Scientist: The target is a BON domain-containing protein from Hyphomicrobiales: MAWWIPGSRDVINGIAVTPPEQDAPILVEEAVRLALEKDPLVDAAQVRVGVRRRVVRLTGWTKTEAIRAAAEADAWFVFSVDDVINEIEVGS

The starting nanobody, numbered sequentially along its chain, is: QVQLQESGGGLVQAGGSLRLSCAASGNITSSDPMGWYRQAPGKEREFVAGIVGDYKRYADSVKGRFTISRDNAKNTVYLQMNSLKPEDTAVYYCAAVDKERRRRYWGQGTQVTVSS

Modelled complex:
Amino acid sequence: MAWWIPGSRDVINGIAVTPPEQDAPILVEEAVRLALEKDPLVDAAQVRVGVRRRVVRLTGWTKTEAIRAAAEADAWFVFSVDDVINEIEVGS
Amino acid sequence: QVQLQESGGGLVQAGGSLRLSCAASGNITSSDPMGWYRQAPGKEREFVAGIVGDYKRYADSVKGRFTISRDNAKNTVYLQMNSLKPEDTAVYYCAAVDKERRRRYWGQGTQVTVSS
């Protein structure tokens, strides 16, 4: 199954399909992305958020391990997240 | 199994203060996220404040008024709520994440009511 971008829509038999709002991966992804954007430690443009069911996968890059850990915590604090897989790489 | 016990809720006048406590049992350590959430009637549960290690986050609506802290020896998280407003009225829930078992646990909630 493919991860999808927030706000994207699928078309089935010429009828547009919007994912359900509650517990939908797109709503979880948007909540996590907002949390990252509000975190002054995290450059949200360098972190990608993927969601399947209620499992968040973080990829991308941060300058330090402290920033990588902050990004993971931001995802965990979203109440509808069941698990976080942190695959962010740390530069130096 | 993890059990969470909240305390400290109640009725308070606007401008007042309350301190919530949440004691966690089981295999929760300082590296496991803990936090406070709240739910007003007819609204969705929302994040209030969270802590893991020394890292803390707050919802914008409570920044500068609420402070989260943790006593690692007691596995207890606190929420100091100052300058309370009627809009802060809600059931407050403690949550903890057991990262080893990849599972989130919730307390039963404690009512906070702020009257004008």

Colleague: All structures and binding outcomes here come from computation, not measurement.

Scientist: What happens with Arg57Asp in the binder's CDR2, plus Arg102Ile and Arg104Val in CDR3?

Colleague: Arg57 forms salt bridges with the target's Asp39 and Asp74, and Arg102 with its Asp83. Arg104 hydrogen-bonds to the target backbone at Trp76, Val78 and Val81. Predicted affinity is far lower, with no reliable pose. Losing these polar anchors and putting an acid beside two aspartates probably both contribute. The starting design remains the reference.

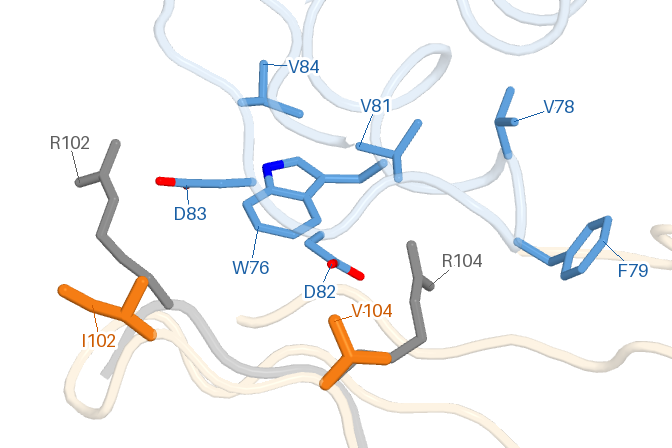
Arg104Val and Arg102Ile near target Trp76, Val81 and Asp83, with old side chains gray, new ones orange and target residues blue. Throughout, dashed lines are the polar contacts of just the one model drawn; the discussion ignores those that don't recur across predictions.

Scientist: What about Val97Thr with Lys99Gly, both in CDR3?

Colleague: Val97 rests against the target's Trp76, while Lys99 only grazes Glu72 and Trp76. The pair is predicted to diminish binding. The binder shifts, with Thr97 still on Trp76 and Gly99 making no lasting contact. A hydroxyl may suit that ring poorly, or glycine may loosen the loop.

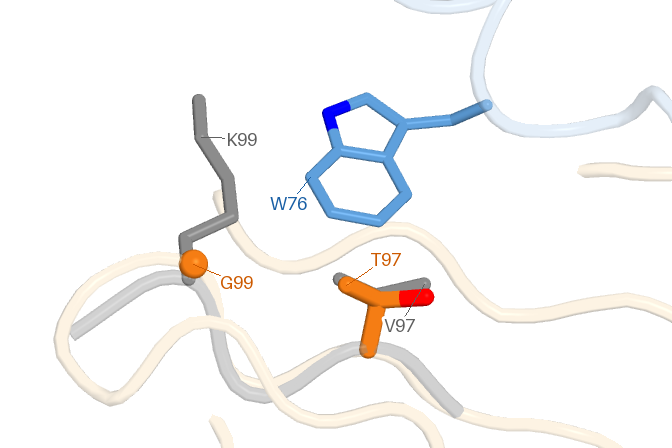
Val97Thr and Lys99Gly with target Trp76.

Scientist: And Ile51Met, Val52Tyr and Tyr55Ile in CDR2?

Colleague: Ile51 and Val52 scarcely reach the target. Tyr55 hydrogen-bonds to its Asp39 and Asp74 and lies against Ala70, Ala73 and Phe77. This mutant has lower predicted affinity. In a shifted pose, Tyr52 meets Ala69, Glu72 and Ala73, but Ile55 keeps only Ala70, and Arg104 loses its bond to Val78. The added packing apparently cannot offset the losses.

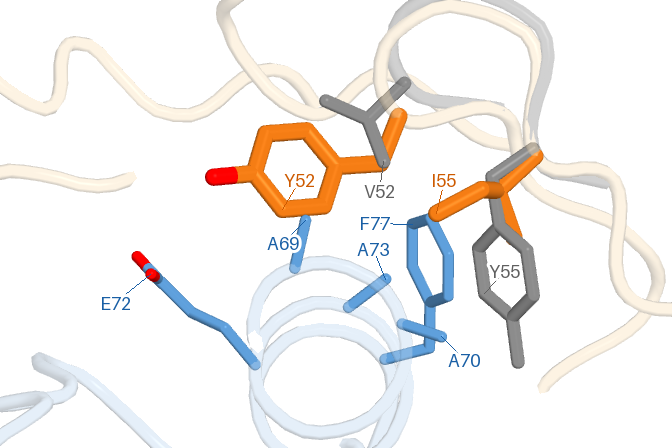
Tyr55Ile and Val52Tyr near target Ala69, Ala70 and Ala73.

Scientist: How does Gly50Pro with Arg104Gly fare?

Colleague: Gly50, in CDR2, brushes the target's Phe77, and Arg104 makes its backbone bonds while touching Phe79. Together the swaps are predicted to diminish binding sharply, and no dependable pose emerges. Glycine cannot replace arginine's bonds, and proline may distort the strand.

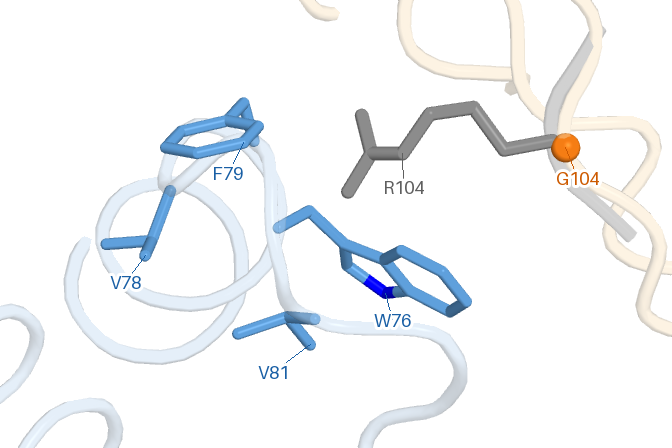
Arg104Gly near target Trp76, Val78, Phe79 and Val81.

Scientist: What does Arg104Val do alone?

Colleague: It removes the side chain bonded to the target backbone, and predicted affinity is lower. The binder moves, and Val104 touches only Trp76. Arginine's reach and hydrogen-bond donors seem to matter here.

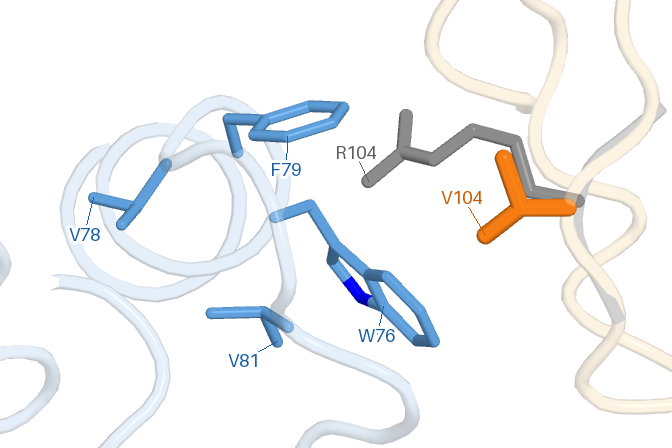
Arg104Val near target Trp76, Val78, Phe79 and Val81.

Scientist: And Pro33Arg, in CDR1?

Colleague: Pro33 sits against the target's Trp76. Predicted affinity is much lower, without a credible pose. A charged group is probably costly to bury in this aromatic patch.

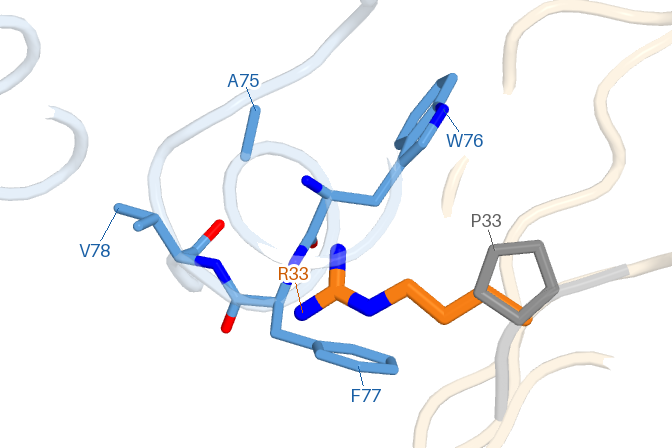
Pro33Arg near target Trp76 and Phe77.

Scientist: What about Arg57Leu?

Colleague: Besides its salt bridges, Arg57 lies against the target's Phe77. The swap is predicted to diminish binding. Leu57 makes only glancing contact with Asp74 and Phe77, suggesting that hydrophobic bulk cannot replace the charge pairing.

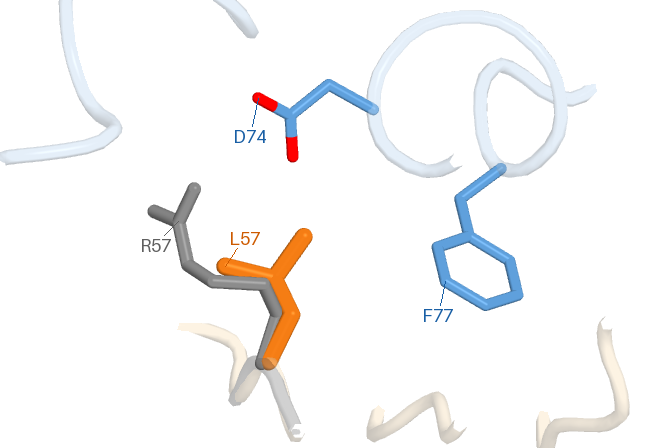
Arg57Leu near target Asp74 and Phe77.

Scientist: Suppose Pro33Tyr comes with Lys99Met?

Colleague: Pro33 touches the target's Trp76, which Lys99 hardly reaches. This pair is predicted to boost binding and becomes the reference. Tyr33 covers Ala73, Trp76 and Phe77, Met99 settles on Trp76, and the binder's Arg102 gains a salt bridge to Glu72. Fuller packing on the helix is a plausible cause, though neither swap is isolated.

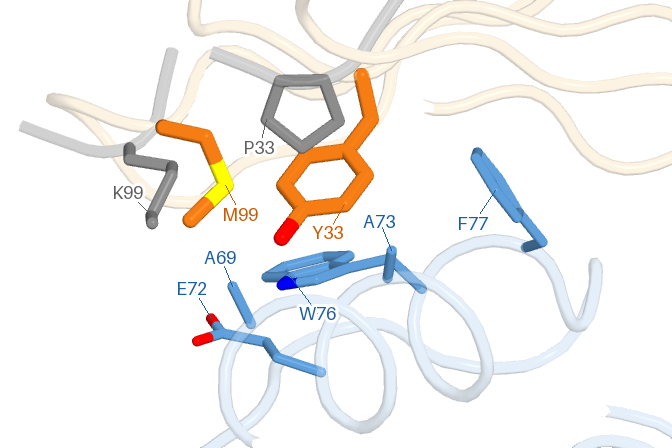
Pro33Tyr and Lys99Met near target Ala73, Trp76 and Phe77.

Scientist: From there, what do Ile51Trp, Tyr55Leu and Met99Asn do?

Colleague: Ile51 skims the target's Phe77, Tyr55 still bonds to Asp39 and Asp74, and Met99 leans on Trp76. Predicted affinity ends up far lower, and the pose is uncertain. Tryptophan may crowd CDR2, while the other swaps give up hydrogen bonds and nonpolar contact.

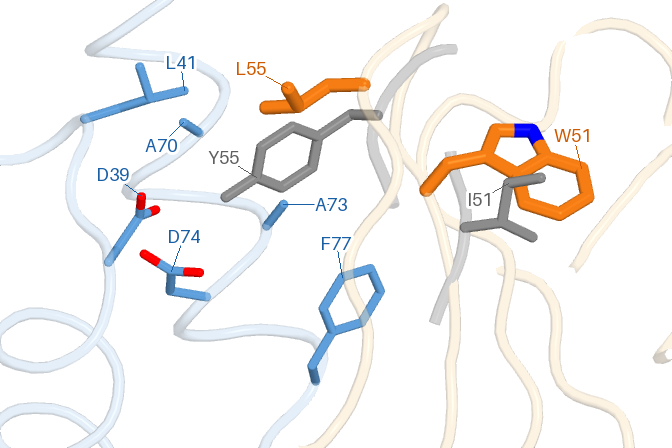
Tyr55Leu and Ile51Trp near target Asp39, Asp74 and Phe77.

Scientist: How about Arg57Tyr with Val97Phe?

Colleague: Arg57 holds both target aspartates and now the Lys38 backbone, while Val97 contacts Trp76. The mutant is predicted to diminish binding greatly, leaving no trustworthy pose. Tyrosine cannot form the salt bridges, and phenylalanine may be too large for its spot.

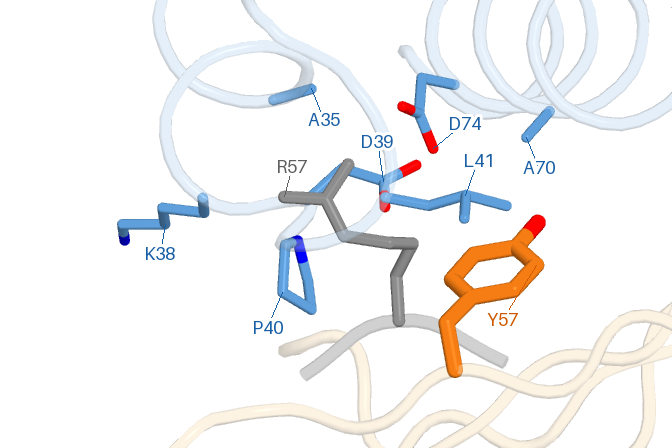
Arg57Tyr near target Lys38, Asp39 and Asp74.

Scientist: And the reversion Tyr33Pro, with Val52Ile and Lys56Thr in CDR2?

Colleague: Tyr33 spans the target's Ala73, Trp76 and Phe77, Val52 faintly touches Ala73 and Phe77, and Lys56 has no stable contact. Predicted affinity is higher, so all three swaps enter the reference. Pro33 meets Ala73 and Phe77, Ile52 reaches Ala69 and Ala73, and Thr56 makes no lasting contact. The binder's Tyr37 gains a bond to the Trp76 backbone, while Tyr55 loses both aspartate bonds. A closer fit along the helix may explain it, and tyrosine at 33 appears dispensable.

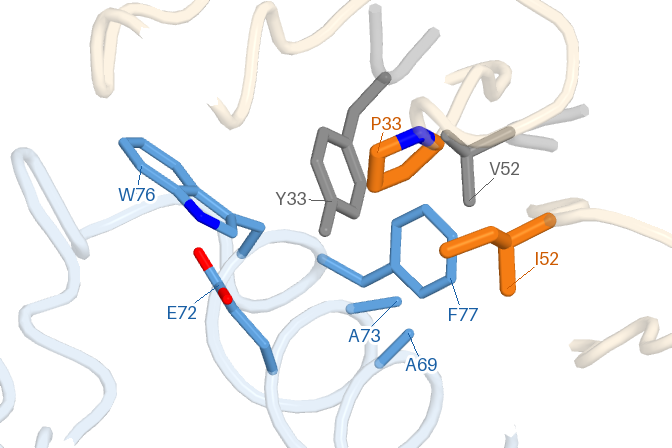
Tyr33Pro and Val52Ile near target Ala69, Ala73 and Phe77.

Scientist: What does Val97Ala do?

Colleague: It trims the side chain resting on the target's Trp76. Predicted affinity is drastically lower. Ala97 still touches Trp76, while Tyr55 loses the target's Ala66 and Met99 loses Ala73. These modest changes hardly explain the drop, though valine may fill the space more snugly.

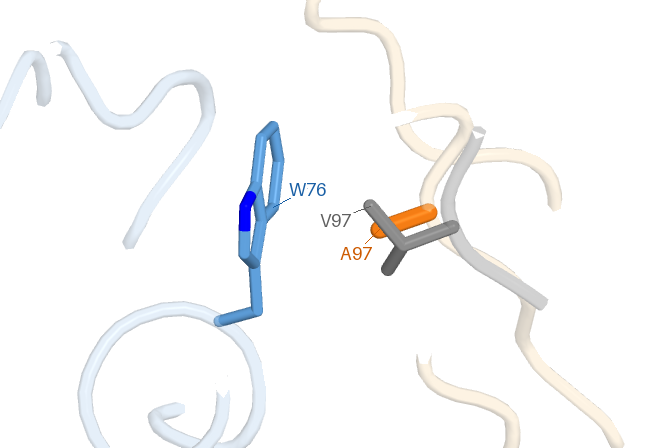
Val97Ala beside target Trp76.

Scientist: What about Tyr55Ala, Arg102Asn and Arg104Ile?

Colleague: Tyr55 now touches the target's Leu41 and Ala66, Arg102 pairs with Asp83, and Arg104 bonds to the backbone from Trp76 to Val81. The combination is predicted to diminish binding severely, with no convincing pose. Arg104's loss probably contributes, given its earlier single swap.

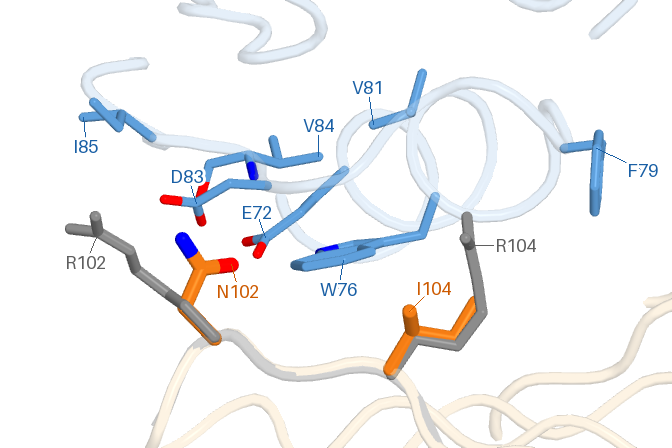
Arg102Asn and Arg104Ile near target Trp76, Val81 and Asp83.

Scientist: And Tyr55His?

Colleague: Tyr55 lies against the target's Leu41 and Ala66 without hydrogen bonding. The swap is predicted to boost binding, giving a new reference. His55 keeps Leu41 and restores a hydrogen bond to Asp39. The shorter ring probably positions its donor better.

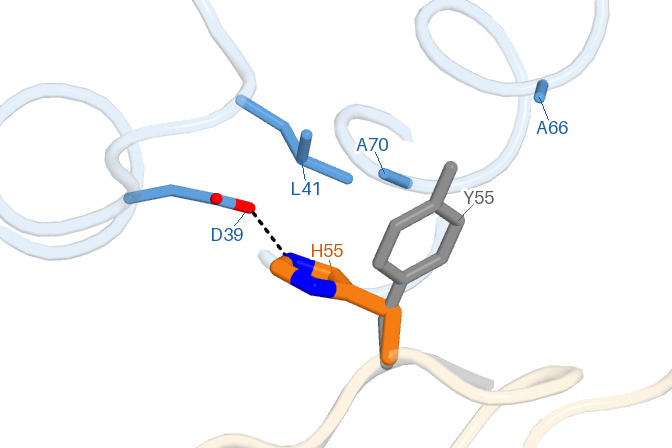
Tyr55His near target Asp39, Leu41 and Ala66.

Scientist: How do Gly53Leu, His55Tyr and Arg57Lys fare in CDR2?

Colleague: Gly53 has no regular contact, His55 bonds to the target's Asp39, and Arg57 holds both aspartates and the Lys38 backbone. Here predicted affinity is lower. Leu53 reaches Ala66, and Lys57 keeps both salt bridges but trades the Lys38 bond for one to Ala70. Tyr55 lacks the Asp39 bond, which may account for part of the decline.

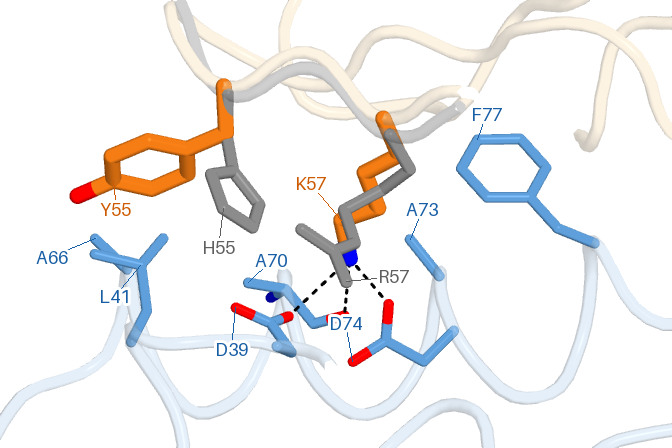
Arg57Lys and His55Tyr near target Asp39, Leu41 and Asp74.

Scientist: What about Pro33Ala, Gly50Glu and Arg102Ser?

Colleague: Pro33 contacts the target's Ala73 and Phe77, Gly50 just reaches Phe77, and Arg102 pairs with Asp83. Much lower affinity is predicted. Glu50 lands near Asp39 and Asp74, and Arg57 loses its Asp39 salt bridge. Ala33 keeps only Phe77, and Ser102 offers Asp83 just a hydrogen bond. Charge repulsion is a likely contributor.

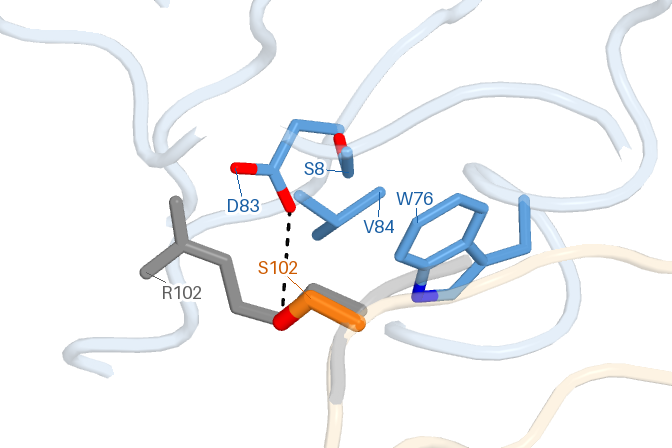
Arg102Ser near target Trp76 and Asp83.

Scientist: Which design comes out best?

Colleague: The one carrying Val52Ile, Tyr55His, Lys56Thr and Lys99Met, with a confidently modelled interface and far higher predicted affinity than the start: QVQLQESGGGLVQAGGSLRLSCAASGNITSSDPMGWYRQAPGKEREFVAGIIGDHTRYADSVKGRFTISRDNAKNTVYLQMNSLKPEDTAVYYCAAVDMERRRRYWGQGTQVTVSS

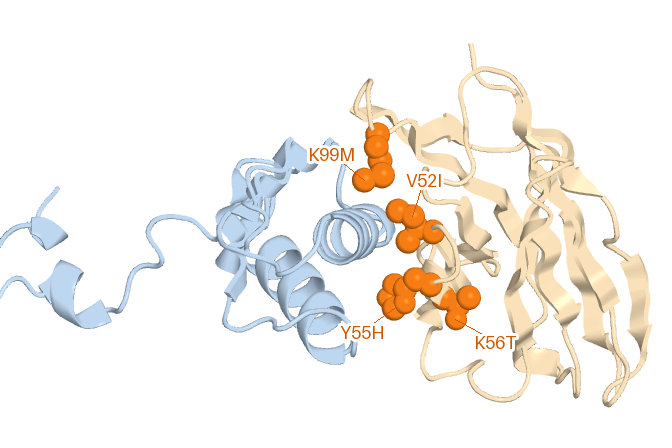
The final complex, with the target pale blue, the binder pale orange and side chains that differ from the start as orange spheres.

Scientist: So what does this target want from a binder?

Colleague: The predictions favor nonpolar packing around the target's Trp76, Phe77 and Phe79, flanked by polar anchors. The binder's Val97 and Pro33 supply compact contacts, and framework Tyr37, Phe47 and Trp106 add aromatic ones. Ile52 and Met99 lie along the helix, though their individual contributions are unresolved.

Single swaps support arginine at 57 for the target's Asp39 and Asp74, histidine at 55 for Asp39, and arginine at 104 for the backbone. The binder's Arg102 and Asp60 also pair with the target's Asp83 and Lys38. The predictions disfavor arginine at 33, shrinking Val97, nonpolar replacements for Arg57 or Arg104 and, on evidence from combined swaps, acids facing Asp39 and Asp74.